# Antibody Fv replacements at the surface of a bacterial cupin

The starting design is an antibody Fv that sits with its heavy chain (HC) and light chain (LC) across strands and loops of a cupin from an Acholeplasmataceae bacterium. All structures and effects on binding are computed, with nothing measured in the laboratory.

Target: MIENIYQDIKHLVEEEVVDEIFSSEIVKISRISSTNQTTDWFDEKWKEVAILLEGEAIIEFLDRKVEMIKGDIIKIKPHEVHRVINTSPKGLWLAIYFKDK

Starting design: VH: DVQLQESGPSLVKPSQTLSLTCSVTGDSKAGWRVSWIRKFPGNRLEYMGYVLINGKTNYNPSLKSRISITRDTSKNQYYLDLNSVTTEDTATYYCANNGGEYWGQGTLVTVSA VL: DIVLTQSPATLSVTPGNSVSLSCRASQSIRRYLHWYQQKSHESPRLLIKYASQRASGIPSRFRGRGRGTRFRLSINSVETEDFGMYFCQQDRELPETFGGGTKLEIK

A model of the two together, with the target as the first chain:
Amino acid sequence: MIENIYQDIKHLVEEEVVDEIFSSEIVKISRISSTNQTTDWFDEKWKEVAILLEGEAIIEFLDRKVEMIKGDIIKIKPHEVHRVINTSPKGLWLAIYFKDK
Amino acid sequence: DVQLQESGPSLVKPSQTLSLTCSVTGDSKAGWRVSWIRKFPGNRLEYMGYVLINGKTNYNPSLKSRISITRDTSKNQYYLDLNSVTTEDTATYYCANNGGEYWGQGTLVTVSA
Amino acid sequence: DIVLTQSPATLSVTPGNSVSLSCRASQSIRRYLHWYQQKSHESPRLLIKYASQRASGIPSRFRGRGRGTRFRLSINSVETEDFGMYFCQQDRELPETFGGGTKLEIK
């Protein structure tokens, strides 16, 4: 179990590393670490609040893009299709997911 | 395994409507955004527009009065209609998925009397 | 519309040598610049996205760099399969636009 979000971070060249911090029937919290790579496209049923703790990224929606720097917060609605373009050598996210009725 | 494929007539007369179909197979994500791009003689590429899975469209302003891009999600097909064509619309027409990761093979459409 | 100017129009190279292709934007497009390869009778193939990220399956000899208005595509040790057209494309602003292309041909 992670006790400090900045400790024991692993980075993989080909994919993000997802570490679970907390999980329940209604809330999930994950730490996500990245390198300079683009994710596959996501279509998530849970509402998401993602905080960029280190690095830079672009959140690409099908018809718009949102640039993010350290400290930025993005809110993503259920089924709002997107992918993450990680643009720094190393990146760190806090992602919070909750059910939306 | 994603595949896009264009189909339609190869010859269209001036003033008619050019109608093409893009069929998408493979990963369900491949059809979330489908774009049409054309390449003119002389290797000039022009982005024509797109349609999203929810029906939202965006068109190149240079074509806005003549272009319509629609879809049939039950058939996983995407349609390009270009009205009132002239010989200047002669080009190879491509469809591509979100991000340009997969393209169809292209279909040459000649506009000639 | 954002104009992308590619240079040179044609680049002749002996296989094994390295080349660099240029793309210049009429206004800043930050890193929203993508590179495509198109060989004769084929559809465009995505090489580089967002200025510097190789697309899946693209050999490491292809490298992109740049930000703002000036971008370059480098091909180290050109191989015979690399000959063809290369296009830059921007999606910072709609409509998306393409450069006029650079033809890479055998010397």

Numbering is sequential along each chain, and residues without an HC or LC label belong to the target. HC Trp32 covers a hydrophobic patch of Trp41, Leu62 and Val81, while HC Lys29, HC Lys56 and HC Glu101 pair with Asp40, Asp63 and Arg83. LC Tyr32 and LC Tyr50 rest on Ile58, amid charged residues. Each mutant is compared with the baseline, the best design so far.

## 1. HC Tyr50, LC Ser52 and LC Gln53

HC Tyr50 to Arg, LC Ser52 to Met and LC Gln53 to Tyr together underperform severely in silico. No reliable pose emerges. The first two positions only graze the target, but LC Gln53 in CDR-L2 hydrogen-bonds to Asn36, Thr38 and the Asn86 backbone, a network that a bulky ring may be unable to reproduce.

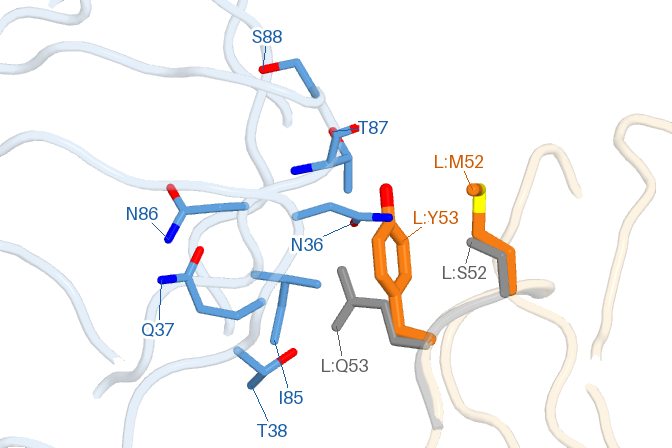
LC Gln53 to Tyr and LC Ser52 to Met, overlaid on the baseline pose near Asn36, Thr38 and Asn86, with old side chains gray, new ones orange and target residues blue. Only one of the repeated predictions is pictured each time, with dashes for its possible hydrogen bonds; the text goes by what most predictions agree on, which may be fewer bonds.

## 2. HC Lys56 and HC Gly99

HC Lys56 to Phe with HC Gly99 to Lys is predicted to be deleterious. In CDR-H2, HC Phe56 gives up the Asp63 salt bridge and finds no lasting partner. In CDR-H3, HC Lys99 reaches Trp41 and pairs with Glu60, but nearby Lys65 may repel it.

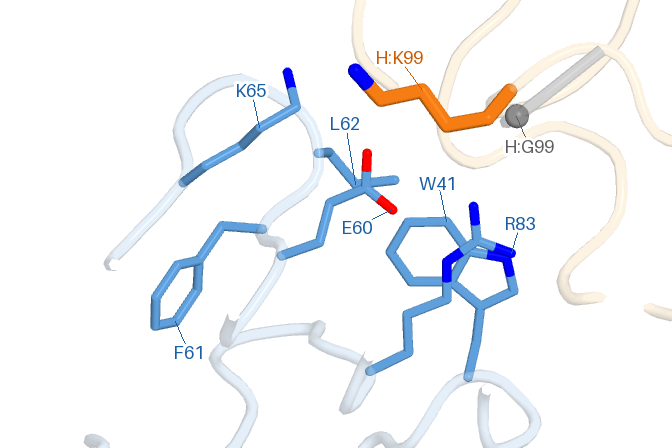
HC Gly99 to Lys with Trp41, Glu60 and Lys65.

## 3. HC Leu52 and LC Asp91

Combining HC Leu52 to Lys and LC Asp91 to Ala is predicted to destabilize the complex greatly. The model cannot place this mutant with confidence. Plausible causes are a charge where CDR-H2 lay against Leu62 and removal of the CDR-L3 salt bridge to Lys65.

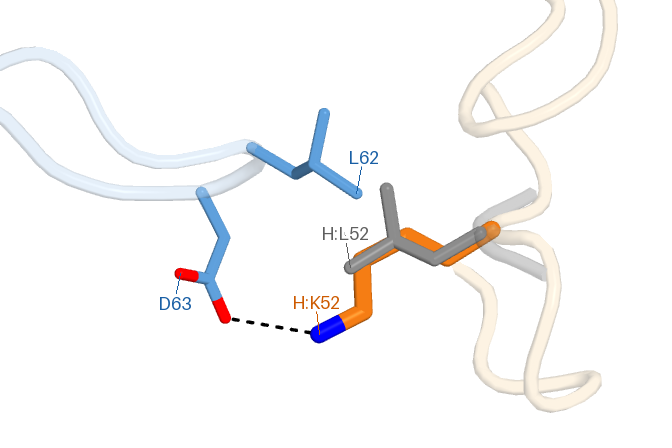
HC Leu52 to Lys beside Leu62 and Asp63.

## 4. HC Trp32 and HC Leu52

HC Trp32 to Tyr with HC Leu52 to Ile outperforms the baseline in silico and is carried forward. The smaller CDR-H1 ring still covers Trp41, Leu62 and Val81 but leaves Asp43, and HC Ile52 keeps the contacts with Leu62 and Asp63. HC Arg33 gains a salt bridge to Glu60, while LC Lys49 no longer sits near the like-charged Arg83. The pair may seat the Fv better, though neither replacement can be credited alone.

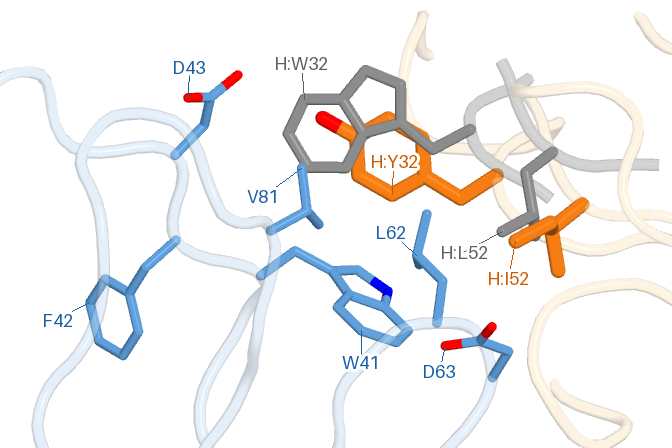
HC Trp32 to Tyr and HC Leu52 to Ile with Trp41, Asp43, Leu62 and Val81.

## 5. HC Tyr32, HC Ile52 and HC Asn54

The mutant carrying HC Tyr32 to Trp, HC Ile52 to Leu and HC Asn54 to Asp scores below the baseline. The reversions restore the original packing, and the salt bridges from HC Arg33 to Glu60 and HC Lys56 to Asp63 disappear. HC position 54 in CDR-H2 makes no persistent contact in either form, although its added charge could contribute.

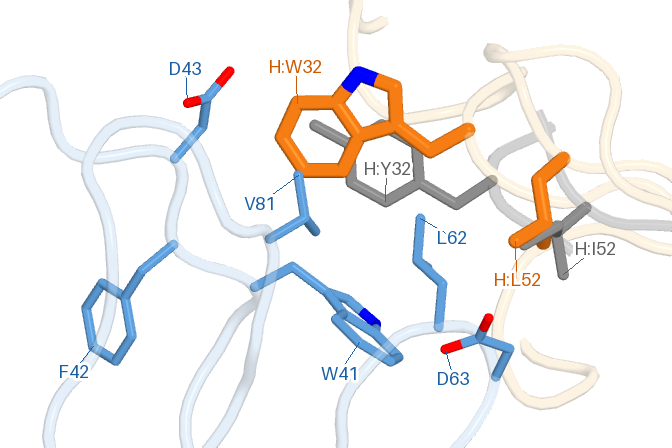
HC Tyr32 to Trp and HC Ile52 to Leu with Trp41, Asp43 and Leu62.

## 6. HC Tyr32, HC Ile52 and LC Arg31

HC Tyr32 to Asp, HC Ile52 to Pro and LC Arg31 to Lys are predicted to be strongly deleterious together. No dependable pose is found. Aspartate probably suits the hydrophobic patch poorly, and proline may distort CDR-H2. The CDR-L1 replacement, beside Thr87, is conservative.

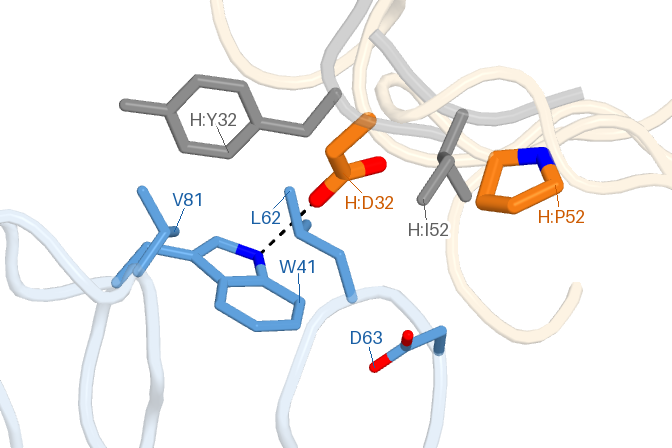
HC Tyr32 to Asp and HC Ile52 to Pro near Trp41, Leu62 and Val81.

## 7. HC Tyr32 and HC Arg33

With HC Tyr32 to Gln and HC Arg33 to Thr, the design scores far below the baseline. Its placement is uncertain. Glutamine offers the patch less nonpolar surface, and threonine is probably too short to reach Glu60 or the Leu62 backbone as arginine did.

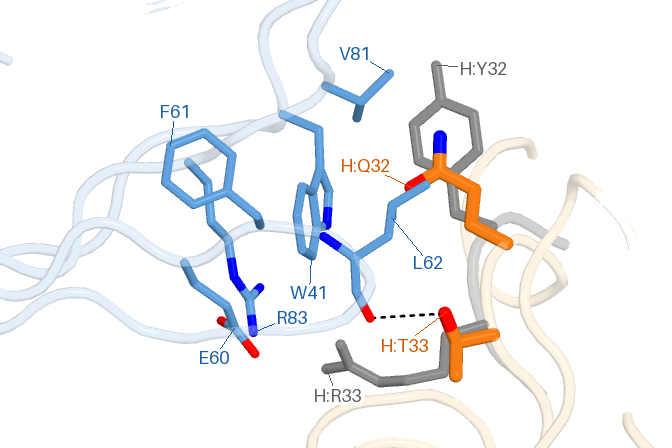
HC Tyr32 to Gln and HC Arg33 to Thr near Trp41, Glu60 and Leu62.

## 8. HC Lys29, HC Arg33 and LC Arg31

HC Lys29 to Tyr, HC Arg33 to Ile and LC Arg31 to Lys jointly underperform in silico. HC Tyr29 in CDR-H1 retains the Trp41 contacts but loses the Asp40 salt bridge. HC Ile33 touches Leu62 without bonding to its backbone or to Glu60. These losses apparently outweigh a new hydrogen bond from LC Lys31 to the Thr87 backbone.

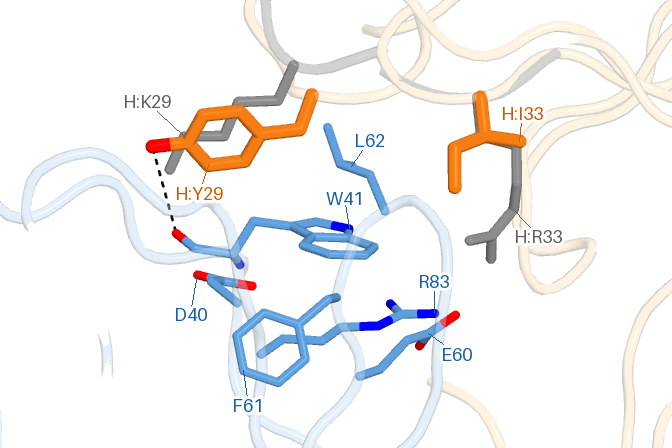
HC Arg33 to Ile and HC Lys29 to Tyr with Asp40, Trp41, Glu60 and Leu62.

## 9. HC Arg33 and LC Tyr50

Pairing HC Arg33 to Ser with LC Tyr50 to Ser is predicted to be highly destabilizing. The mutant has no convincing pose. Serine likely replaces neither the arginine's reach nor the CDR-L2 ring that covered Ile58 and Ile85.

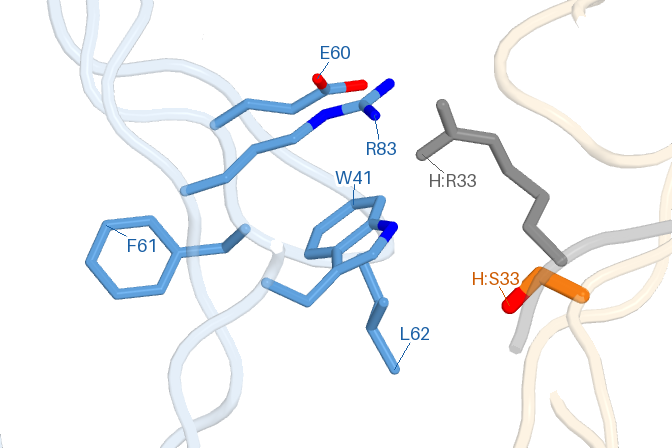
HC Arg33 to Ser, overlaid on the baseline pose near Glu60, Leu62 and Arg83.

## 10. HC Tyr32, LC Arg30 and LC Tyr50

HC Tyr32 to Leu, LC Arg30 to Tyr and LC Tyr50 to Phe are predicted to be neutral overall, so the baseline stays. Leucine covers the same patch, suggesting that a ring is dispensable there. LC Tyr30 in CDR-L1 trades the Glu67 salt bridge for a Glu56 hydrogen bond and packing against Ile58, while LC Arg92 takes over Glu67. LC Phe50 keeps Ile85 but loses Ile58 and the hydrogen bond to Lys65.

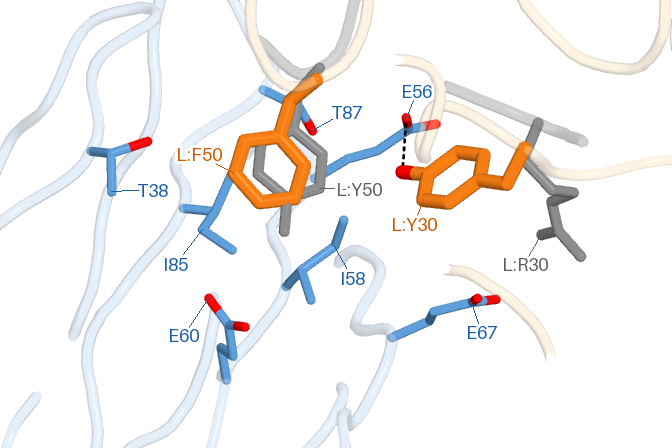
LC Tyr50 to Phe and LC Arg30 to Tyr with Glu56, Ile58, Glu67 and Ile85.

## 11. HC Asn98 and LC Tyr32

HC Asn98 to Val with LC Tyr32 to Leu scores about level with the baseline and is not kept. In CDR-H3, valine stays against Trp41, though the backbone hydrogen bond to Arg83 goes. In CDR-L1, leucine retains Ile58 and Lys65 but releases Glu67. New hydrogen bonds from LC Tyr50 to Glu60 and Arg83 may compensate.

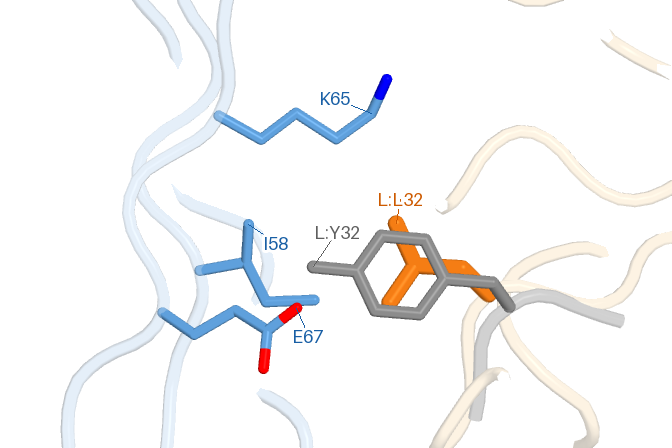
LC Tyr32 to Leu with Ile58, Lys65 and Glu67.

## 12. HC Glu101, LC Tyr32 and LC Ser52

The combination of HC Glu101 to Pro, LC Tyr32 to Leu and LC Ser52 to Arg underperforms by a wide margin in silico. Proline removes the CDR-H3 salt bridge to Arg83, arginine loses the serine's hydrogen bond to Asn36, and HC Tyr32 leaves Trp41. LC Leu32 makes the same contacts as in the neutral mutant 11, so the other replacements are likelier causes.

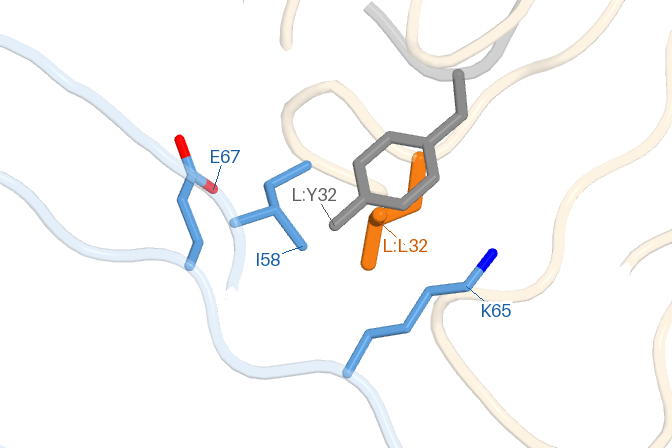
LC Tyr32 to Leu beside Ile58, Lys65 and Glu67.

## 13. HC Ile52 and HC Asn98

HC Ile52 to His with HC Asn98 to His is predicted to be markedly deleterious. Both histidines keep their packing and add hydrogen bonds, to the Leu62 backbone and Glu60 respectively. HC Arg33 loses Glu60, but it also does so in mutant 11, so the contacts do not explain a drop this large.

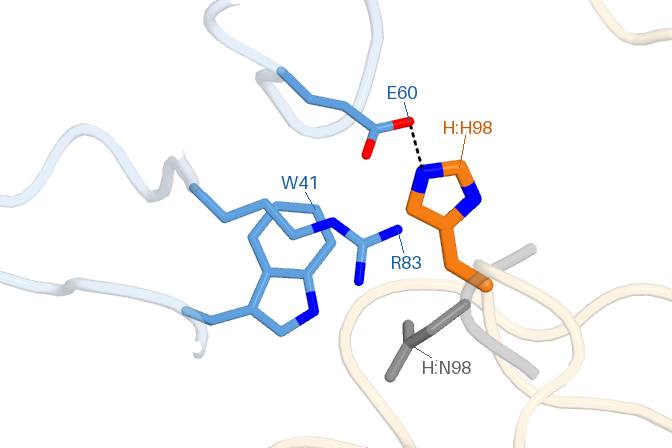
HC Asn98 to His with Trp41, Glu60 and Arg83.

## 14. HC Asn98, LC Arg30 and LC Arg31

Together, HC Asn98 to Val, LC Arg30 to Tyr and LC Arg31 to Lys are predicted to be beneficial, and this mutant becomes the baseline. HC Val98 rests on Trp41. LC Tyr30 lies against Ile58 and hydrogen-bonds to Glu56 and Thr87, while LC Lys31 bonds to the Thr87 backbone. LC Arg92 picks up Glu67, and LC Tyr50 bonds to Glu60 as HC Arg33 releases it. Each replacement has appeared in a neutral or worse mutant, so the gain may depend on their combination.

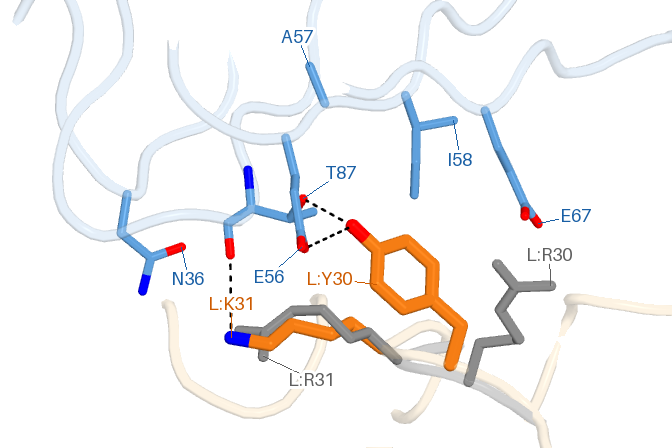
LC Arg30 to Tyr and LC Arg31 to Lys with Glu56, Ile58, Glu67 and Thr87.

## 15. HC Tyr32, HC Gly99 and LC Tyr32

HC Tyr32 to Leu, HC Gly99 to Asp and LC Tyr32 to Ser are predicted to make little net difference, and are not retained. Leucine again covers the patch, and HC Asp99 adds a salt bridge to Arg83 and a hydrogen bond to Trp41. These gains may be offset by LC Ser32, which bonds to Lys65 but abandons Ile58 and Glu67.

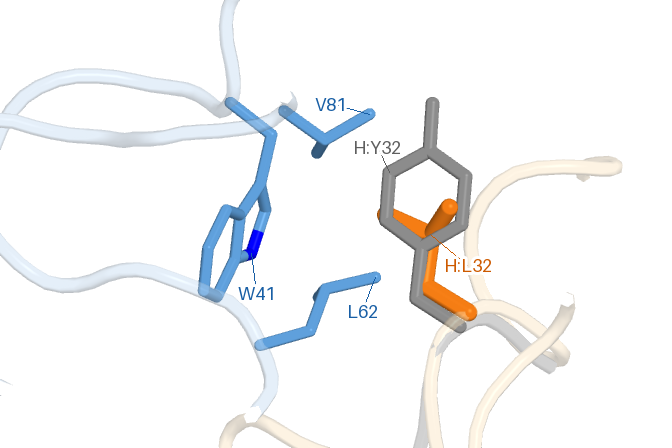
HC Tyr32 to Leu against Trp41, Leu62 and Val81.

## The final design and the target's preferences

Mutant 14 is the best overall, scoring far above the starting design with a confidently predicted interface. It carries HC Tyr32, HC Ile52, HC Val98, LC Tyr30 and LC Lys31.

Final design: VH: DVQLQESGPSLVKPSQTLSLTCSVTGDSKAGYRVSWIRKFPGNRLEYMGYVIINGKTNYNPSLKSRISITRDTSKNQYYLDLNSVTTEDTATYYCANVGGEYWGQGTLVTVSA VL: DIVLTQSPATLSVTPGNSVSLSCRASQSIYKYLHWYQQKSHESPRLLIKYASQRASGIPSRFRGRGRGTRFRLSINSVETEDFGMYFCQQDRELPETFGGGTKLEIK

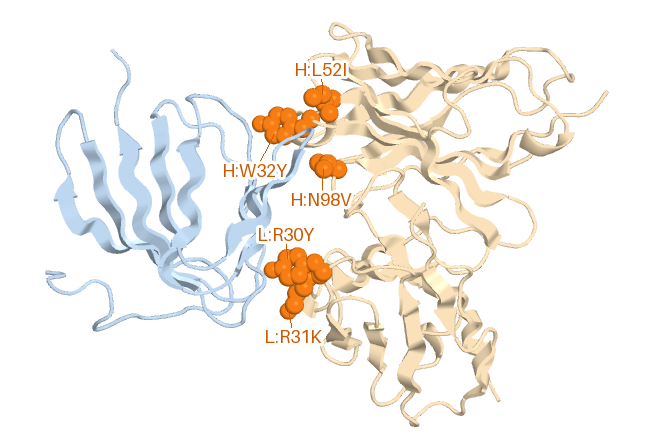
The final complex, with the target pale blue, the binder pale orange and side chains that differ from the start as orange spheres.

Although no replacement is tested alone, the predictions favor nonpolar cover for two patches. Trp41, Leu62 and Val81 suit tyrosine or leucine at HC 32, flanked by isoleucine at HC 52 and valine at HC 98. Ile58 and Ile85 suit LC Tyr30, LC Tyr32 and LC Tyr50, whose rings cover nonpolar surface while their hydroxyls reach nearby glutamates.

Around these patches, the predictions favor complementary charges: HC Lys29 for Asp40, HC Lys56 for Asp63, HC Glu101 for Arg83, LC framework Arg67 for Glu56, LC Asp91 for Lys65 and LC Arg92 for Glu67. They also favor keeping the hydrogen bonds from HC Arg33 and LC Lys31 to the target backbone, and from LC Ser52 and LC Gln53 to the Asn36 loop. They argue against aspartate or glutamine at HC 32, lysine, proline or histidine at HC 52, shorter side chains at HC 33, bulky ones at LC 52 and LC 53, and breaking a salt bridge without supplying a new partner.